# Side-chain replacements in a minibinder against a CHRD domain-containing protein

A phenylalanine projecting from a helix near the N-terminus was the most distinctive residue of the site on the target, a CHRD domain-containing protein from Bacteroidota. The binder was a 67-residue helical miniprotein. All structures and outcomes described here came from structure prediction, not from laboratory measurement.

Target sequence: MYISNRYFLYFAFMLYTNELIEELLGCPKKVTNSPKDSGVGRGSSKIKFMLESIDGKYSFSGFISKNLTFQLNFSTGLVYQPKDERGTIVLLRVNGPHGPNENIPHHEGPHVHLATAERINAGLKPEGKIETGVPYATIEDAIQYFVKRINVIITDRQKHFPPPNNQIDINFEAGGNV

Starting binder: MSKKLKKLAKTDLPQAEFFKTFRIILFAELSKHPPNSPEYKAIMADYMTLFIAMAAAFDERAAKRAQ

Computed backbone of the complex, before any changes:
Amino acid sequence: MYISNRYFLYFAFMLYTNELIEELLGCPKKVTNSPKDSGVGRGSSKIKFMLESIDGKYSFSGFISKNLTFQLNFSTGLVYQPKDERGTIVLLRVNGPHGPNENIPHHEGPHVHLATAERINAGLKPEGKIETGVPYATIEDAIQYFVKRINVIITDRQKHFPPPNNQIDINFEAGGNV
Amino acid sequence: MSKKLKKLAKTDLPQAEFFKTFRIILFAELSKHPPNSPEYKAIMADYMTLFIAMAAAFDERAAKRAQ
């Protein structure tokens, strides 16, 4: 009996690998839906956008949120949207500080959350790997770091995520040349 | 077939939630055995058979609603 490639492909991708996650993060991406205000929720402004890999293989959504009271408390993130109905996965969050918390010390400074295959496959919060010591401090620098980290093509970075005019020659880029 | 997998097969879940739960159960079962061991391969084969049947059942259910 011939069985559709669709079902074999679905099963082949049921388990995530860290290699796949690295490909999802690093593949060149274009913006397919421009950043748009989605309003204010729980005291934060939110912007949403959509991306696709250049080869059309992978689809993503993205978000930028900023706490209206504590503006250093911001987050921007990349969400993988599988083209089948397997459910979405948060791959990356680039965060500012959230305030002191003795039980969650990484909240005291800017930090990054990354997905791992083991956490996804186990049904845990995907982006549980933490990176601290990142050199961005403002949401504007964090957005520039984010679009470089996820490899948005340069023309779309310039069009949809332009650096502020007064940031020409700002040179504190953590995670550097990713 | 594991007890959790038999229960899942009977549960009326949205497709995305079904396959998320399927992945969790599969990963837990595979983690009990060395990669590519006979037990690992048997689990992969059994779960692939169920996966294909459930994916086809979701497609059939969607097609009947369109009538």
């Amino acid at each position: 009996m011939y069985i559709s490639n669709r079902y074999f492909l679905y099963f082949a991708f049921m388990l995530y690998t860290n290699e796949l996650i690295e490909e999802l993060l690093g593949c060149p991406k274009k913006v397919t839906n421009s950043p748009k205000d989605s309003g204010v929720g729980r005291g934060s402004s939110k912007i949403k956008f959509m991306l696709e890999s250049i080869d059309g293989k992978y689809s993503f959504s993205g978000f930028i949120s900023k706490n209206l009271t504590f503006q250093l408390n911001f987050s921007t993130g990349l969400v993988y949207q599988p083209k089948d109905e397997r459910g979405t996965i948060v791959l990356l969050r680039v965060n500012g500080p959230h305030g002191p918390n003795e039980n969650i010390p990484h909240h005291e400074g800017p930090h990054v959350h990354l997905a791992t295959a083991e956490r996804i496959n186990a049904g845990l919060k995907p982006e549980g790997k933490i990176e601290t010591g990142v050199p961005y401090a403002t949401i504007e620098d964090a957005i520039q770091y984010f679009v470089k980290r996820i490899n948005v093509i340069i023309t779309d970075r310039q069009k949809h995520f332009p650096p502020p005019n007064n940031q020409i020659d700002i040179n504190f880029e953590a995670g550097g040349n990713v | 077939m594991s007890k959790k997998l038999k229960k899942l097969a009977k549960t009326d879940l949205p497709q995305a939630e079904f396959f998320k739960t399927f992945r969790i159960i599969l990963f837990a079962e595979l983690s009990k055995h060395p990669p590519n061991s006979p037990e690992y391969k048997a689990i992969m084969a059994d779960y692939m058979t169920l996966f294909i049947a459930m994916a086809a059942a979701f497609d059939e259910r969607a097609a009947k609603r369109a009538q």

That phenylalanine, target F11, was surrounded by binder F22 and L26 from helix 2 and M44, Y47, M48 and F51 from helix 3. On one side, helix 3 ran past target Y7 and R6. On the other, helix 2 reached target M14, L15, N121 and A122. A script chose the replacements, each time modifying the running best. Residues below belong to the binder unless marked as the target's.

## The target F11 patch and its borders

For Q15R+M48E, predicted binding was worse than for the starting design. Q15 had rested against target E85, and M48 against target F8 and F11. The variant could not be placed reliably, so its contacts were unknown. A carboxylate between aromatic rings was a plausible liability, although the two replacements were not separated.

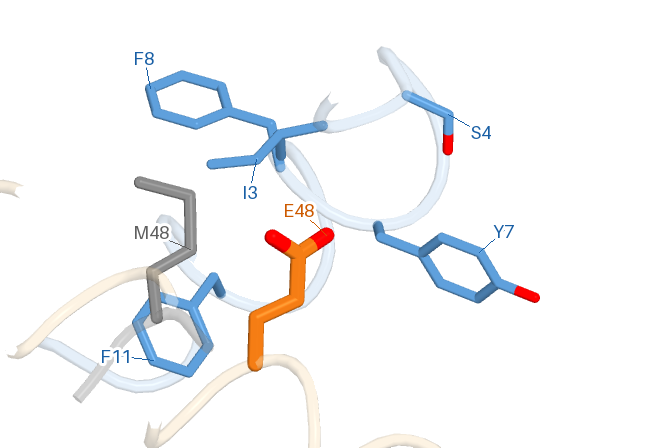
M48E near target Y7, F8 and F11, with the old side chain in gray, the new one in orange and target residues in blue. Each close-up shows one of several predicted models, with close polar atoms joined by dashes; the text counts only contacts that most of the models share.

With L26Y+F51Y+A55L in place, predicted binding fell sharply, and the binder's position became uncertain. L26 had contacted target F11 and L15, F51 had met target Y10, F11 and M14, and A55 had lain against target Y7. All three replacements added bulk and two added hydroxyls, which a close-fitting nonpolar surface may not have accommodated.

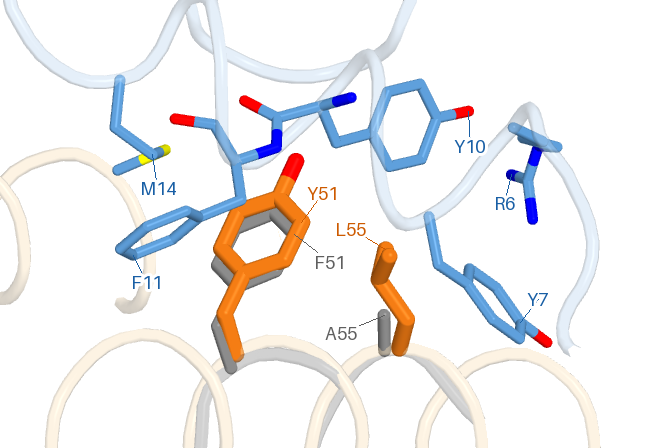
F51Y+A55L, overlaid on the earlier pose, near target Y7, Y10, F11 and M14.

R23Y+F27I was expected to weaken binding greatly. R23 had stretched across target M14, Y16 and N121, while F27 had covered target L15, E118, N121 and A122. No dependable arrangement emerged. A rigid tyrosine might not follow the path of a flexible arginine, and isoleucine has less reach than phenylalanine. The starting design remained the running best.

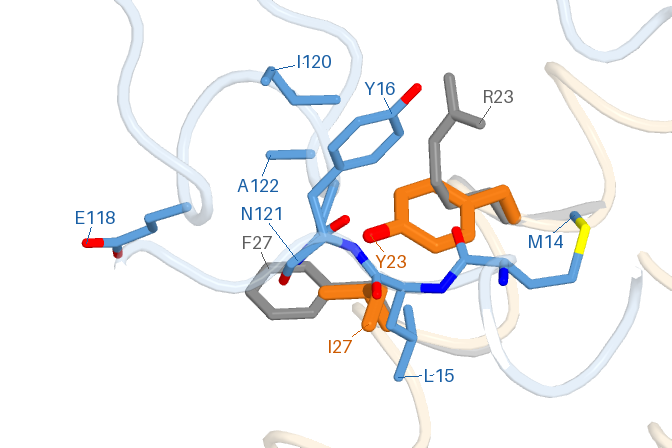
R23Y+F27I, overlaid on the earlier pose, near target M14, L15, Y16, N121 and A122.

The prediction for Q15K+Y47D was enhanced binding. Where Q15 had simply touched target E85, K15 also formed a salt bridge with it, despite lying near the like charge of target R6. D47 still contacted target F11, as Y47 had, and F19 gained a contact with target R86. The salt bridge was the likelier source of the gain, since aspartate offers little to an aromatic ring. Both replacements entered the running best.

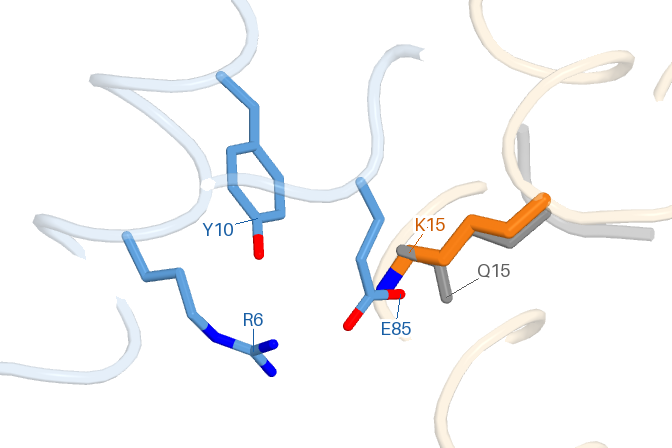
Q15K beside target R6, Y10 and E85.

## Helix 2 along target M14 and A122

Modelling indicated that I24F+F27D severely weakened the interface. I24 had contacted target A122 and G123, and F27 had lain on target E118, N121 and A122. The new geometry was unresolved. Aspartate would have removed a broad ring and brought negative charge near target E118, while phenylalanine at position 24 may have crowded the target backbone.

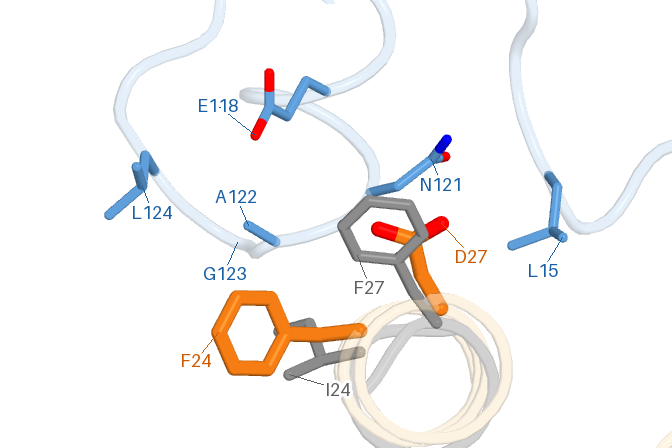
I24F+F27D, overlaid on the earlier pose, near target E118, N121, A122 and G123.

In the case of F22Y+F27Y, computed binding became much worse, with no reliable placement. F22 had contacted target M14, and F27 the patch around target N121. Each ring gained only a hydroxyl, suggesting that at least one of these sites lacked room or a hydrogen-bond partner for it. Neither design was kept.

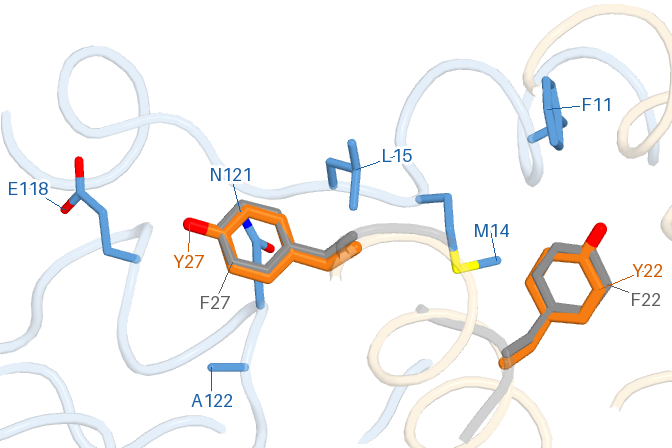
F22Y+F27Y near target F11, M14, N121 and A122.

## The target E85 loop and the R6–Y7 edge

With K15S+A16S, predicted binding declined. S15 only grazed target E85, and the lysine's salt bridge was gone. Position 16 stayed at the fringe of the target loop, and I52 lost its contact with target Y7. Serine, short and uncharged, probably could not substitute for lysine, and the design was dropped.

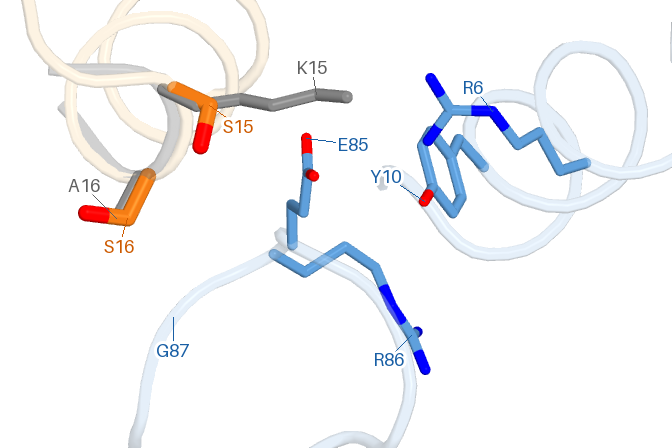
K15S+A16S beside target E85, R86 and G87.

A16S+M44I was expected to leave binding about unchanged. Like A16, S16 only brushed target E85, R86 and G87. I44 retained just a marginal contact with target F11, which M44 had met more fully. Both positions therefore seemed tolerant of these modest changes, pointing to K15S as the main cause of the preceding loss. The running best did not change.

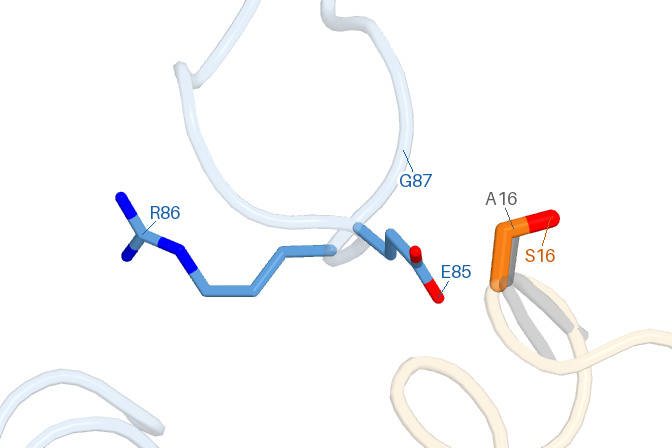
A16S beside target E85, R86 and G87.

The prediction for K15Y+A16S+I52F was greatly reduced binding, and the complex was too uncertain for contacts to be assigned. Tyrosine could not reproduce the K15 salt bridge to target E85, and phenylalanine may have been too large where I52 had fitted against target Y7 and F8. A16S, apparently tolerated before, was the least likely cause.

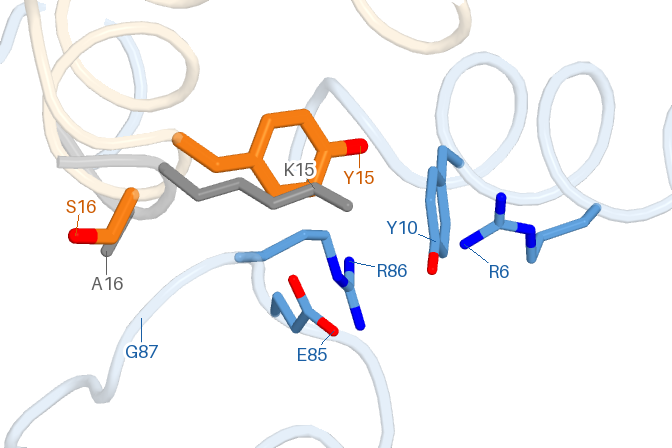
K15Y+A16S, overlaid on the earlier pose, near target R6, E85 and R86.

Modelling showed a much weaker interface for F19L+D59Y, without a trustworthy binding mode. F19 had contacted target Y10, E85 and R86. D59 had formed a salt bridge with target R6 and both touched and hydrogen-bonded to target Y7. The design thus gave up a flat ring and a well-matched carboxylate, and either could have mattered.

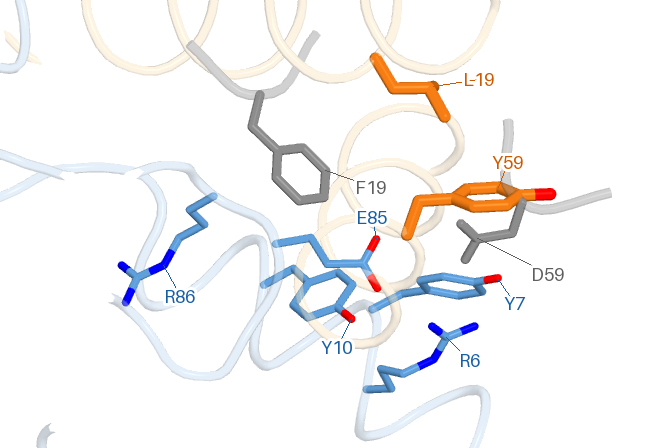
F19L+D59Y, overlaid on the earlier pose, near target R6, Y7, Y10 and R86.

For K15M+D59K, predicted binding also became far worse, and the binder could not be located with confidence. Methionine removed the charge that had paired with target E85, while lysine put a positive charge where D59 had paired with target R6. Lost attraction and added repulsion were a plausible explanation. None of these three designs displaced the running best.

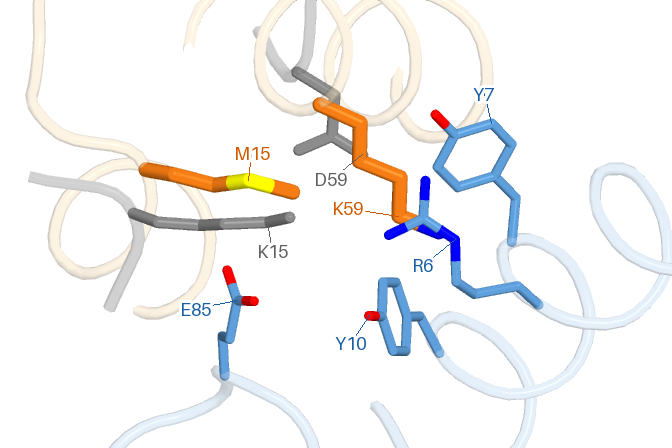
K15M+D59K, overlaid on the earlier pose, near target R6, Y7 and E85.

## Target L15 and the neighboring patches

With K20R+L26K, predicted binding fell. R20 formed a hydrogen bond to the backbone of target G123, which K20 had scarcely reached. K26 kept the leucine's contacts with target F11 and M14 but lost target L15. The cost of a charge in this nonpolar patch probably outweighed the peripheral hydrogen bond, and the design was set aside.

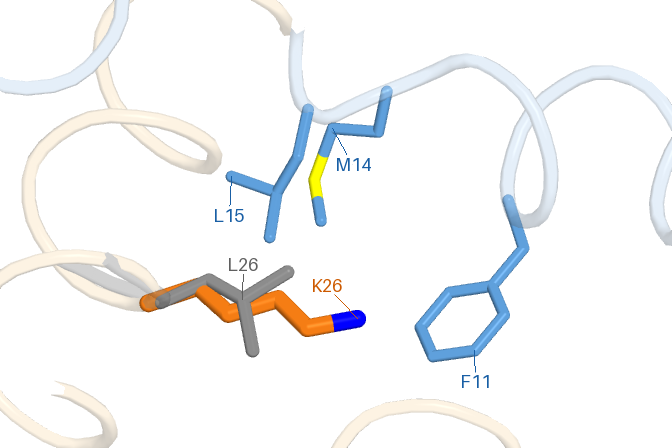
L26K against target F11, M14 and L15.

F27W+D47Y+A56K was expected to strengthen binding. W27 kept the contacts with target N121 and A122 and exchanged target E118 for target L15. Restored Y47 met target F11, as D47 had, and K56 met target Y7, as A56 had. The broader indole and the return of an aromatic neighbor for target F11 both suited a hydrophobic surface, but neither was tested alone. All three replacements were carried forward.

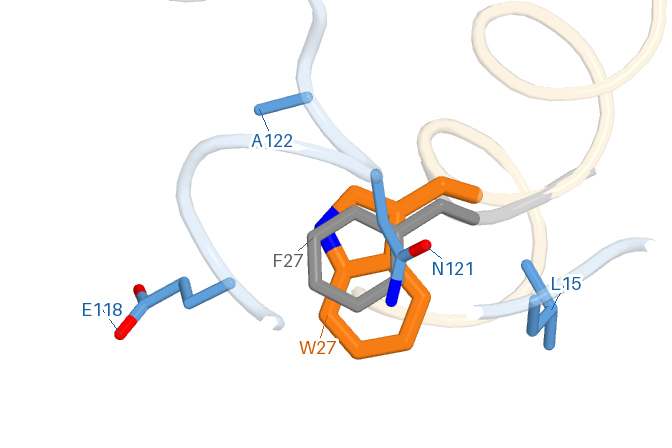
F27W near target L15, E118, N121 and A122.

## The flanks at target Y10 and Y7

The prediction for F19H+I24V was enhanced binding. H19 retained the contacts of F19 with target Y10 and R86 but not E85, and V24 touched target A122 where I24 had touched target G123. K15 also lost its contact with target E85. These changes did not readily explain the gain, though a smaller, more polar ring may have suited the charged loop. This design became the running best.

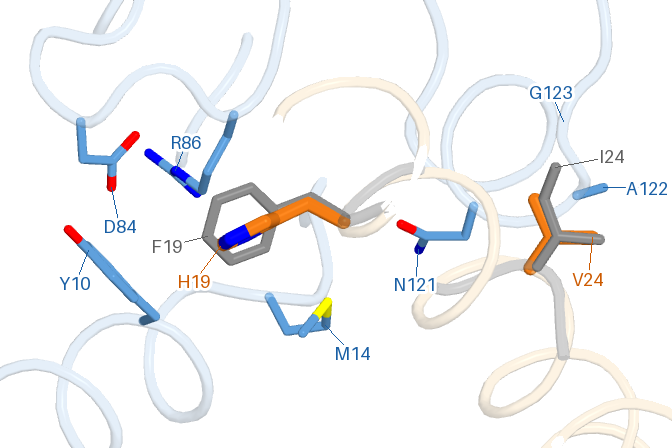
F19H+I24V near target Y10, R86, A122 and G123.

Modelling indicated that A55K+K56R weakened the interface substantially. Both positions still contacted target Y7, but D59 no longer lay against that ring. R23 gained a salt bridge to target E85 and a hydrogen bond to the backbone of target M14, A16 gained contact with target R86, and K15 moved away from target R6. These seemingly helpful changes did not account for the loss. A long, charged side chain at position 55 may have disturbed the fit near target R6 and Y7. The design was not kept.

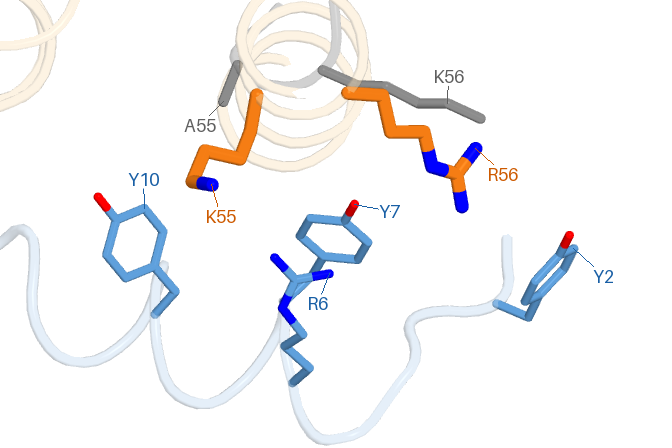
A55K+K56R near target R6, Y7 and Y10.

## The resulting complex

The best design overall differed from the start by Q15K+F19H+I24V+F27W+A56K. Its interface was predicted with confidence, and its computed binding was far better than that of the starting design.

Best binder: MSKKLKKLAKTDLPKAEFHKTFRVILWAELSKHPPNSPEYKAIMADYMTLFIAMAKAFDERAAKRAQ

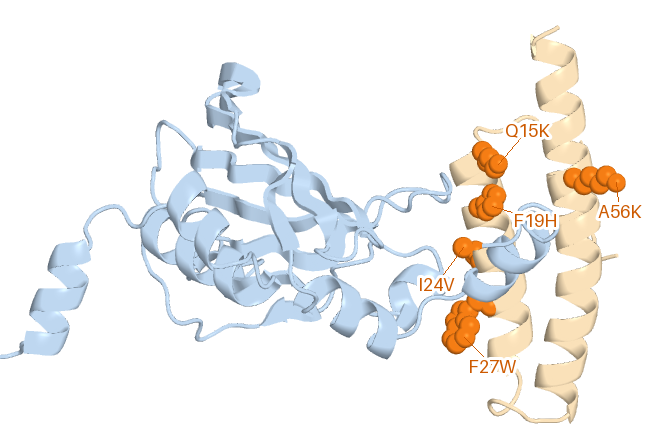
The whole final complex, with the target in pale blue, the binder in pale orange and side chains that differ from the start as orange spheres.

## What the target favored

The predictions favored a hydrophobic enclosure of target F11 and its neighbors by F22, L26, M48 and F51, with M44 and Y47 more tolerant of change. They also favored a large aromatic at position 27, tryptophan in the best design, against target L15, N121 and A122, alongside a long R23 and a compact V24. Along target Y7, they favored I52, a small A55 and the hydrogen-bonding D59, with lysine accepted at position 56. Near the target E85 loop, they favored histidine at position 19 and lysine at position 15, although the lysine's salt bridge was absent from the final model.

Because replacements came in groups, these assignments remained inferences. The predictions argued against charge at positions 26, 27 and 48, added hydroxyls on the rings at 22, 27 and 51, extra bulk at 52 and 55, and loss of the aspartate at 59. New polar contacts at the periphery did not by themselves ensure better predicted binding.